# A minibinder for a DUF985 domain-containing protein

The target was a DUF985 domain-containing protein from leotiomyceta.

Target sequence: MKKSSSIWFAISLLRVSASHGDGPSAQDVIDRLHLEPNPEKGYYRQTFEDAGNLNNRSYSTAIYYLLEGEVGPSYWHRVVDAVEIWHYYAGAPLQLDLSWNNGTATEHKFLGNNIFGNQSPQVIIEKGRWQRATSLGTWTLVGTTVAPGFSEEGFELPGPGFEPNNGR

Starting binder sequence: MEEEEDEDDEEEDKEEFLKRIKEIYEELEEMLEGMDLSPAKKKRMYMFLRIMYKSFTKYAPKYGIDADEWEEFEEEFLELAKKLQ

Folding the sequences together gives this model.
């Protein structure tokens, strides 16, 4: 998708009609859960922010996150000062690529419900570890929890061209 | 000459990084001229603009971008930020 690499285009994207053929489309899920575009690609909505806090930082936050397979991998990003936990909810399995950006190999984990195969319904991402996601089908719906809660200060999103270990 | 090959790759990475930042800013400016954005969407876009600018600033030196080259992008960020407030 030519302009799909634009972060702003993704943030502003009006619904692209998807067929209501053999099951719910990504747009059906977006509409049902009131999801909004996410700059790292995909769609999200914050569903929880703990009223408890320390120094004006919530103890935890949680979101729904939906990613379509056709948009390819999300942009690389990291949460410097909090752990993030991904929970599979519905749709296709999702590949998480995890990197320390220190020359060690990128790790690949599969989020999904096939617990008797190579998938886990839960993946924990350490503070400061770079991450990106790829839906392995039409769409994947997950939840993520960040603890302590999401903070603009701790979130890094260098843009579409950034890749850990220089990508090469 | 491995050092020359590494320098060529680094110069290409620098040019690509700067091009993508310029494209991001230009597309945002075009959208702001063409769309009537709700206050909630402006607030969210401004938060992400801040996040991206902070990230760009942190990673620009990795690509050999000096302060003079970066000043132009800082001016563009500040102008865009005014439009999102």
């Amino acid at each position: 998708m030519k302009k799909s690499s634009s972060i702003w285009f993704a943030i502003s994207l009006l619904r692209v009609s998807a067929s209501h053929g053999d099951g719910p489309s990504a747009q059906d899920v977006i509409d049902r859960l009131h999801l909004e575009p996410n700059p790292e690609k995909g769609y999200y909505r914050q569903t929880f922010e703990d009223a408890g806090n320390l120094n004006n930082r919530s103890y935890s936050t949680a979101i729904y996150y939906l990613l379509e397979g056709e948009v390819g991998p999300s942009y690389w990003h990291r949460v410097v000062d909090a752990v993030e936990i991904w929970h599979y909810y519905a749709g296709a399995p999702l590949q998480l690529d995890l990197s320390w950006n220190n020359g060690t190999a990128t790790e690949h984990k599969f989020l999904g419900n096939n617990i008797f195969g190579n998938q886990s319904p839960q993946v924990i991402i350490e503070k400061g570890r770079w991450q990106r996601a790829t839906s392995l089908g039409t769409w994947t719906l997950v939840g993520t929890t960040v603890a302590p809660g999401f903070s603009e200060e701790g979130f890094e999103l260098p843009g579409p061209g950034f890749e850990p270990n220089n990508g090469r | 000459m491995e050092e020359e090959e590494d320098e060529d790759d680094e110069e290409e990475d620098k040019e690509e990084f700067l091009k993508r930042i310029k494209e991001i800013y230009e597309e945002l400016e075009e959208m702001l001229e063409g769309m009537d954005l709700s206050p909630a969407k402006k607030k969210r876009m401004y938060m992400f603009l801040r996040i991206m600018y902070k990230s760009f600033t942190k990673y620009a030196p990795k690509y050999g971008i000096d302060a003079d080259e970066w000043e132009e992008f800082e001016e563009e960020f500040l102008e865009l930020a005014k439009k999102l407030q």

All structures and binding effects described here are computed estimates that await confirmation by experiment.

## Binder helices 1 and 2

The first step combined K41H, M52V and K62N, which were predicted to be detrimental relative to the starting design, the first parent. Binder Met52 had lain against target Ile7, Trp8 and Leu157, Lys62 had hydrogen-bonded to target Asn166, and Lys41 had only grazed target Glu36. The variant could not be placed reliably. Valine may have been too short for the hydrophobic site, but its effect was not isolated.

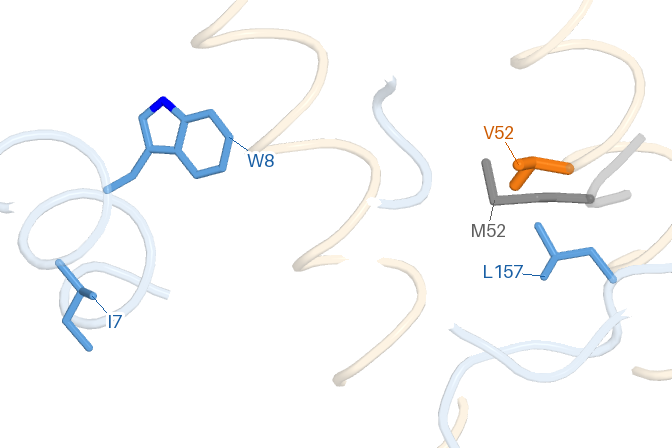
M52V near target Ile7, Trp8 and Leu157, with the old side chain gray, the new one orange and target residues blue. Throughout, dashed lines are the polar contacts of just the one model drawn; the discussion ignores those that don't recur across predictions.

Checked in silico, L28V, I51L and K54P looked like a large downgrade, with no dependable binding mode. In the parent, Leu28 met target Trp8, Ile51 met target Glu152 and Phe155, and Lys54 hydrogen-bonded to the backbone of target Glu153. Proline cannot supply that side-chain bond and disrupts helices, making it the chief suspect.

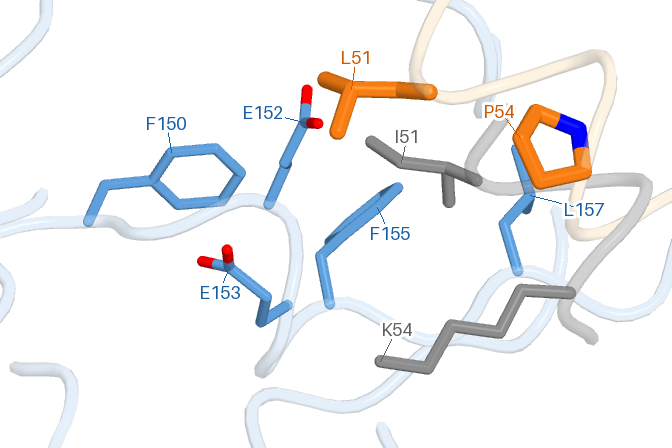
I51L and K54P near target Glu152, Glu153 and Phe155.

With E27Q and K58P included, the binder was expected to underperform the parent badly. Binder Glu27 had formed a salt bridge with target Lys3 and a hydrogen bond with Ser6, while binder Lys58 had paired with target Glu156. Both charges were removed and a proline entered helix 2; either could explain why no convincing complex emerged.

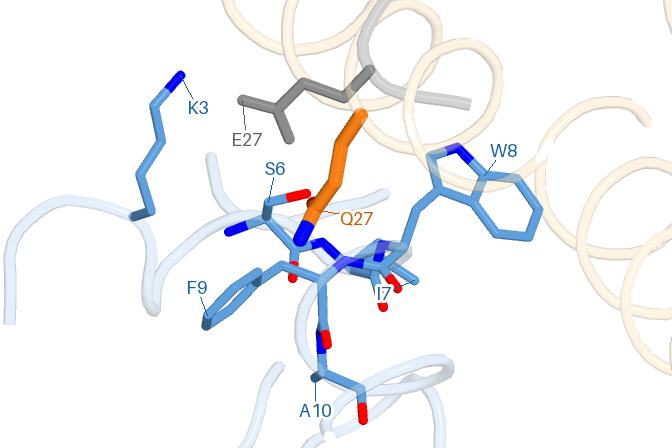
E27Q, laid onto the parent's pose, near target Lys3 and Ser6.

Y59D seemed, in the model, to diminish affinity, and left the binder's position uncertain. Its Tyr59 had hydrogen-bonded to target Arg78 and Glu156 while resting against Trp130, Pro158 and Phe162. Aspartate probably lacked both the reach for the polar partners and the surface for the rings.

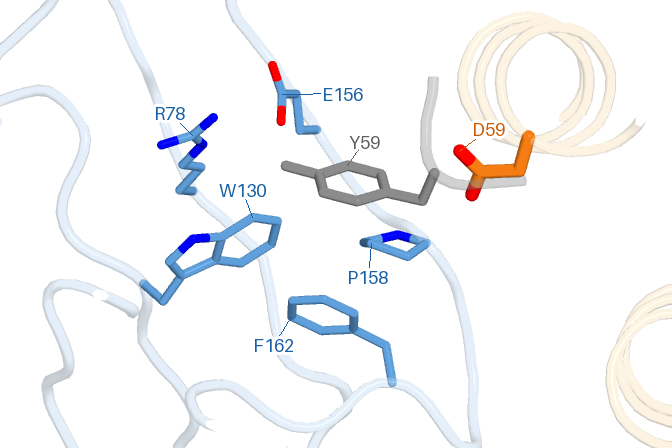
Y59D near target Arg78, Trp130, Glu156, Pro158 and Phe162.

L28I with M52Y was predicted to be neutral relative to the parent, and the pair was not kept. The binder shifted, and its residues 24, 28 and 52 left target Trp8. The new Tyr52 retained target Leu157, reached Pro39 and Glu40, and hydrogen-bonded to the Pro39 backbone, which may have offset the losses.

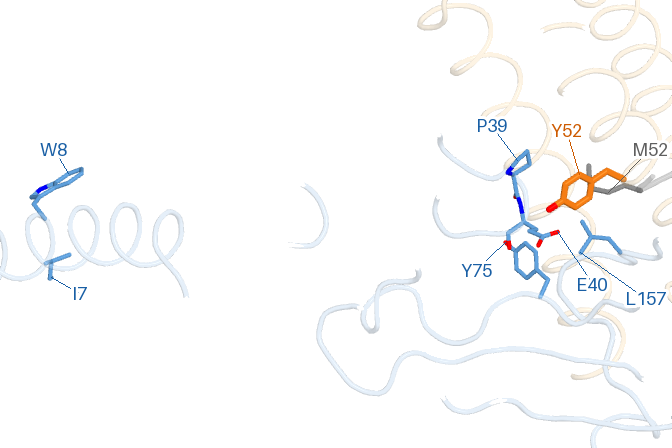
M52Y near target Trp8, Pro39, Glu40 and Leu157.

Assessed computationally, K58E looked like a downgrade and gave no trustworthy placement. Binder Lys58 had sat between the like charge of target Arg78 and the opposite charge of target Glu156. Reversing its charge might have suited the arginine, but the salt bridge to the glutamate apparently mattered more.

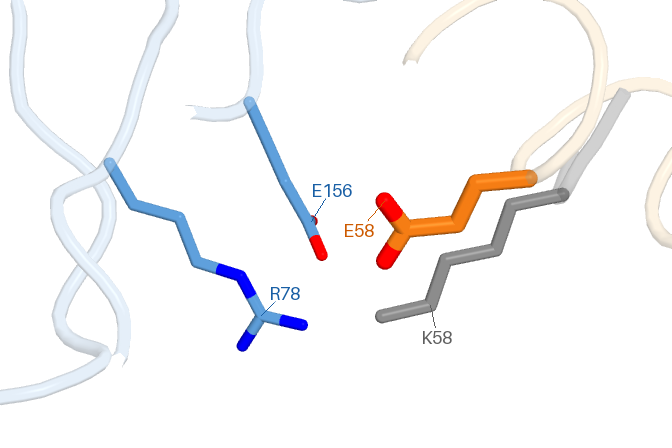
K58E, laid onto the parent's pose, near target Arg78 and Glu156.

Carrying F56L, the binder was expected to outbind the parent, and it became the new parent. Leucine touched target Pro158 as phenylalanine had, but the binder moved: its Ile24 exchanged target Trp8 for Gly159 and Pro160, its Glu27 lost target Ser6, and its Lys41 settled against target Glu36. The smaller side chain may have allowed a better seating.

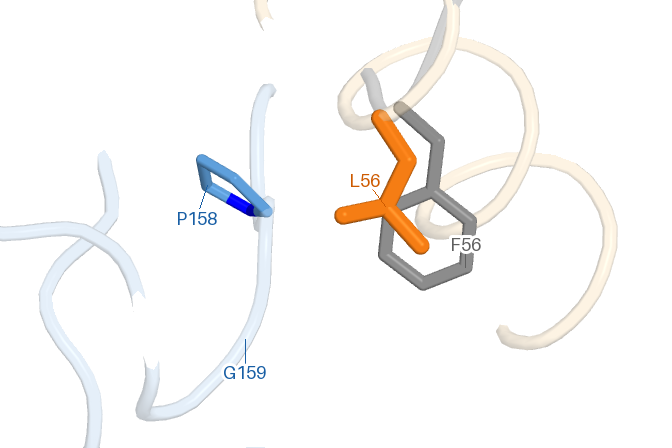
F56L near target Pro158 and Gly159.

## Binder helix 3 and the adjoining loop

K62P with F73M seemed to enhance computed affinity, and both were carried forward. Binder residue 62 gave up only a faint contact with target Asn101, while Met73 reached target Pro160, where phenylalanine had found no steady partner. The complex rearranged, drawing helix 1 off target residues 159 to 161 and bringing binder Leu80 onto target Pro37 and Asn38. Either the flexible methionine or a stiffer loop could have recruited helix 3.

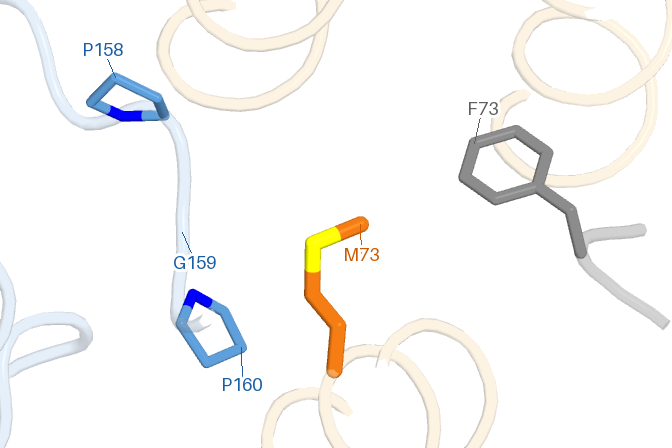
F73M near target Pro158, Gly159 and Pro160, with the old binder laid onto the new pose.

Together, E5L, E69D and E74V were predicted to be highly beneficial relative to the parent, and all were retained. Binder residues 5 and 74 had no lasting target contact before or after, and residue 69 merely brushed target Pro160. Elsewhere, binder Met52, Met73 and Phe77 gained target Pro39, Tyr75 and Pro37 respectively, while Glu76 and Leu80 lost contacts. The substituted residues' own contacts did not explain the gain.

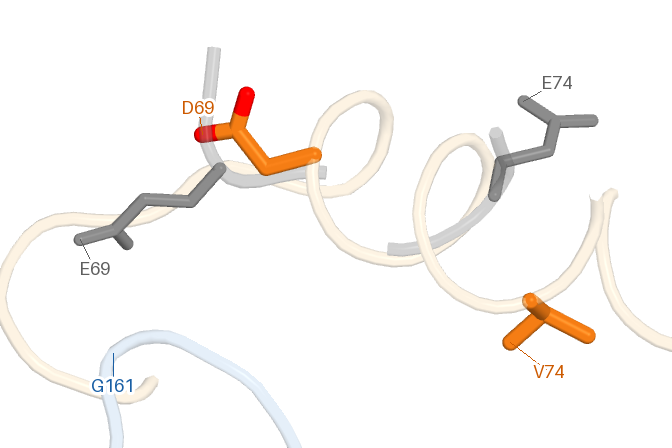
E69D and E74V, with target Gly161.

Checked in silico, R50H with I65F looked like a wash, and the parent stayed. At binder position 50, a salt bridge to target Glu152 became a hydrogen bond. At position 65, contact slid from target Pro160 and Gly161 to Gly161 and Phe162. Each substitution may simply have traded one workable interaction for another.

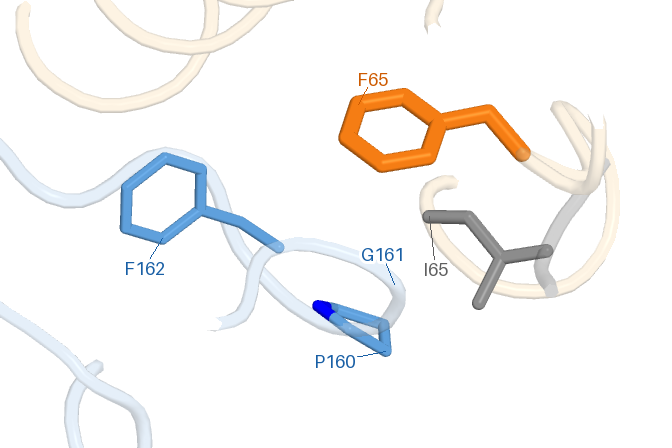
I65F near target Pro160, Gly161 and Phe162.

With T57K in place, the binder was expected to track the parent closely, and the change was dropped. Neither side chain engaged the target steadily. Binder Tyr63 gained a hydrogen bond to target Asn101 and Ile65 lost target Gly161, with no evident net effect.

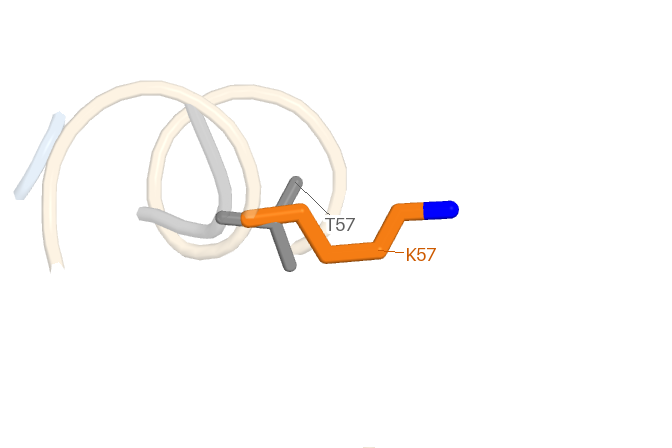
T57K, with no target residue close enough to be drawn.

## Around the target's Pro39 and Pro158

R44Y with M52V seemed to diminish modelled affinity sharply. Binder Tyr44 hydrogen-bonded to the backbone of target Pro37 and touched target Pro39 and Tyr44, but forfeited the arginine's salt bridge to target Glu36. Binder Val52 kept target Leu157 but lost Pro39, and binder Phe48, Phe77 and Leu80 also shed contacts. Valine at 52 had now featured in two setbacks, whereas tyrosine had been tolerated, suggesting a need for reach, although the lost salt bridge could equally have been responsible here.

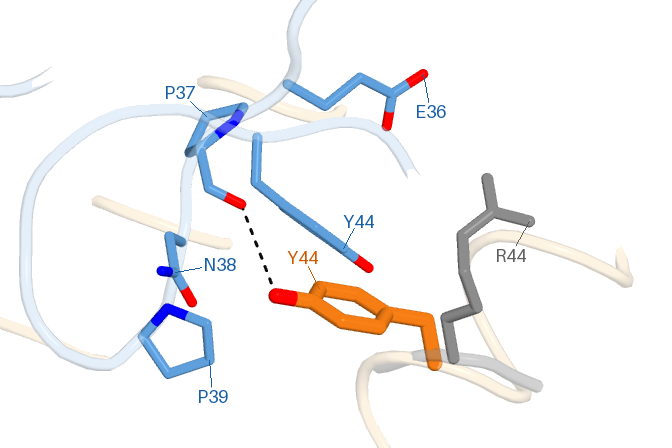
R44Y near target Glu36, Pro37, Pro39 and Tyr44.

K41I, F48H and A67I were predicted to be neutral as a group and were not adopted. Binder His48 preserved phenylalanine's contacts with target Pro39 and Tyr44 and added a hydrogen bond to the latter, so a polar ring appeared acceptable. Binder residue 41 still only skimmed target Glu36, and residue 67 remained without a steady partner.

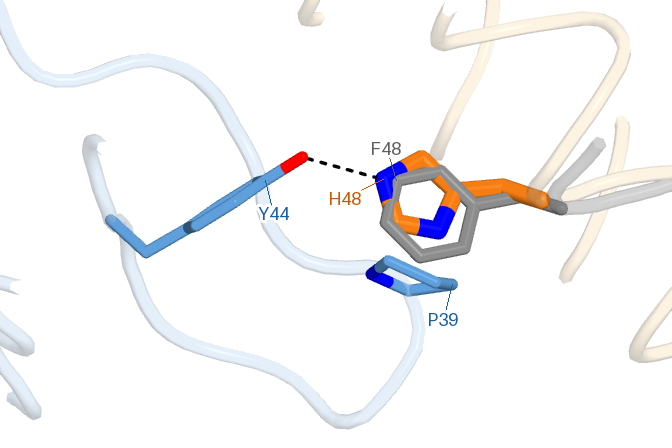
F48H near target Pro39 and Tyr44.

Evaluated computationally, F77R looked like a downgrade. Binder Phe77 had covered target Pro37, Asn38 and Pro39. Arginine kept Pro37 and hydrogen-bonded to the backbones of target Asn38 and Gly42, but these bonds apparently could not replace an aromatic face against the proline-rich stretch.

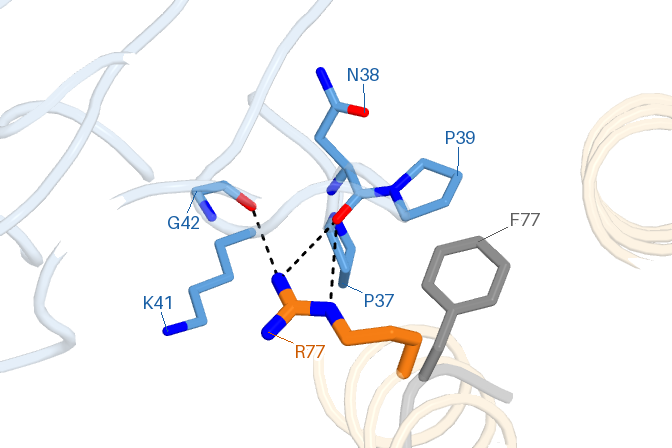
F77R near target Pro37, Asn38, Pro39 and Gly42.

Bearing S55K, the binder was expected to fall far short of the parent, and no credible complex was obtained. Its Ser55 had nestled against target Glu156, Leu157 and Pro158, hydrogen-bonding to the Leu157 backbone. Lysine was probably too large for this close approach, despite the acidic residues nearby.

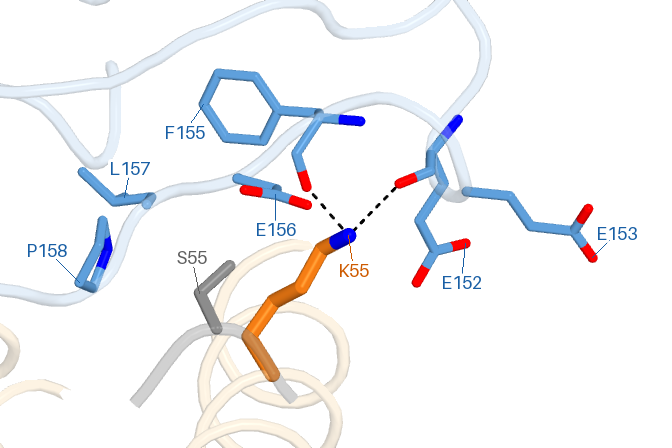
S55K near target Glu156, Leu157 and Pro158.

K41I, L56A and F77Y together seemed to enhance predicted affinity, giving a new parent. Binder Tyr77 kept the ring's contacts with target Pro37, Asn38 and Pro39, while residues 41 and 56 remained marginal to target Glu36 and Pro158. Binder Asp69 closed onto target Pro160, but Leu80 and Leu84 left target Tyr43. These exchanges neither explained the gain nor singled out one substitution.

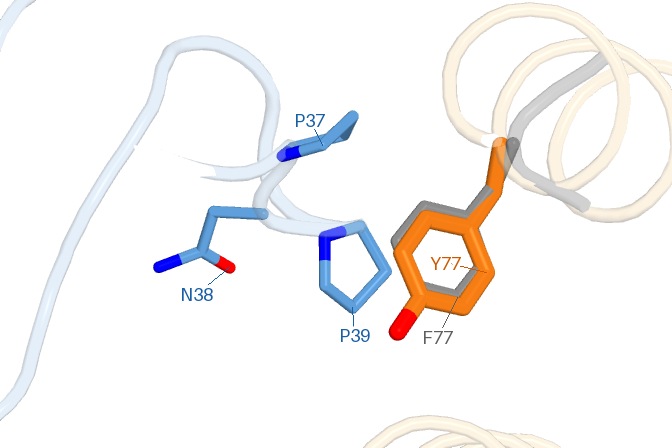
F77Y near target Pro37, Asn38 and Pro39.

I41Y, R50H and W70R were predicted to be detrimental relative to that parent. Binder Tyr41 leaned on target Glu36, and Arg70, replacing a loosely engaged tryptophan, met target Pro158 and hydrogen-bonded to the Pro160 backbone. However, binder His50 lost the salt bridge to target Glu152, and binder Tyr63 and Ile65 left target Phe162. Since R50H had been tolerated in another combination, the loosened loop was a plausible cause.

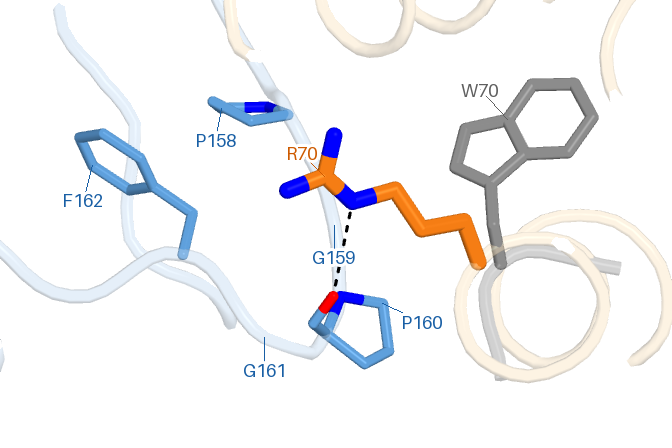
W70R near target Pro158, Pro160 and Phe162.

Checked in silico, Y77W looked like a wash and was not kept. Tryptophan covered the same target residues, Pro37, Asn38 and Pro39, and added a hydrogen bond to the Pro37 backbone, while binder Phe48 gained target Phe155. The site apparently accepted a larger ring without rewarding it.

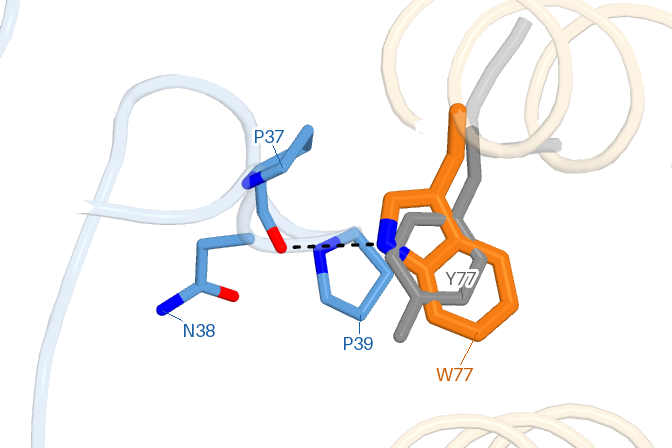
Y77W near target Pro37, Asn38 and Pro39.

## The interface as a whole

The best design carried E5L, K41I, F56A, K62P, E69D, F73M, E74V and F77Y. It was predicted to bind far better than the starting design, through a confidently modelled interface that no longer involved helix 1 or target Trp8.

Final binder sequence: MEEELDEDDEEEDKEEFLKRIKEIYEELEEMLEGMDLSPAIKKRMYMFLRIMYKSATKYAPPYGIDADDWEEMVEEYLELAKKLQ

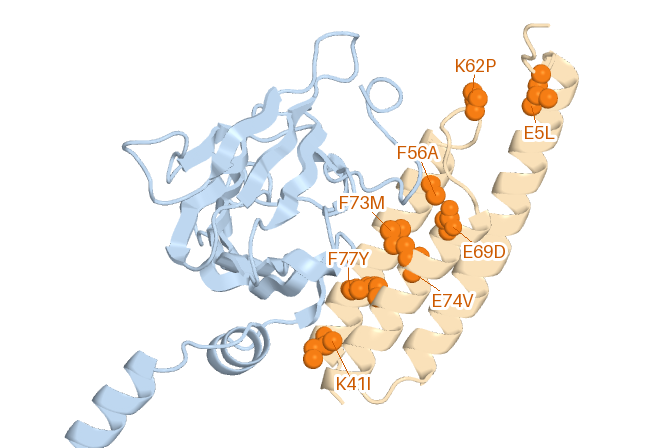
The final complex, with the target pale blue, the binder pale orange and side chains that differ from the start as orange spheres.

The predictions favored a binder whose helix 2 carried the interface, supported by helix 3 and the loop between them. Single substitutions pointed to a small Ser55 against the target's Leu157 backbone, a positive Lys58 beside target Glu156, Tyr59 spanning target Arg78, Trp130 and Pro158, and an aromatic ring at 77 over target Pro37 to Pro39. Position 56 fared better with less bulk than phenylalanine.

Less directly, the models favored basic side chains at binder positions 44, 50 and 54, facing target Glu36, Glu152 and Glu153, along with a ring at 48, a long side chain at 52, and nonpolar contact from 63, 65 and 73 along target Pro158 to Phe162. They disfavored lysine at 55, acids at 58 or 59, arginine at 77, and combinations that put proline into helix 2 or valine at 52. New hydrogen bonds did not appear to compensate for lost nonpolar contact.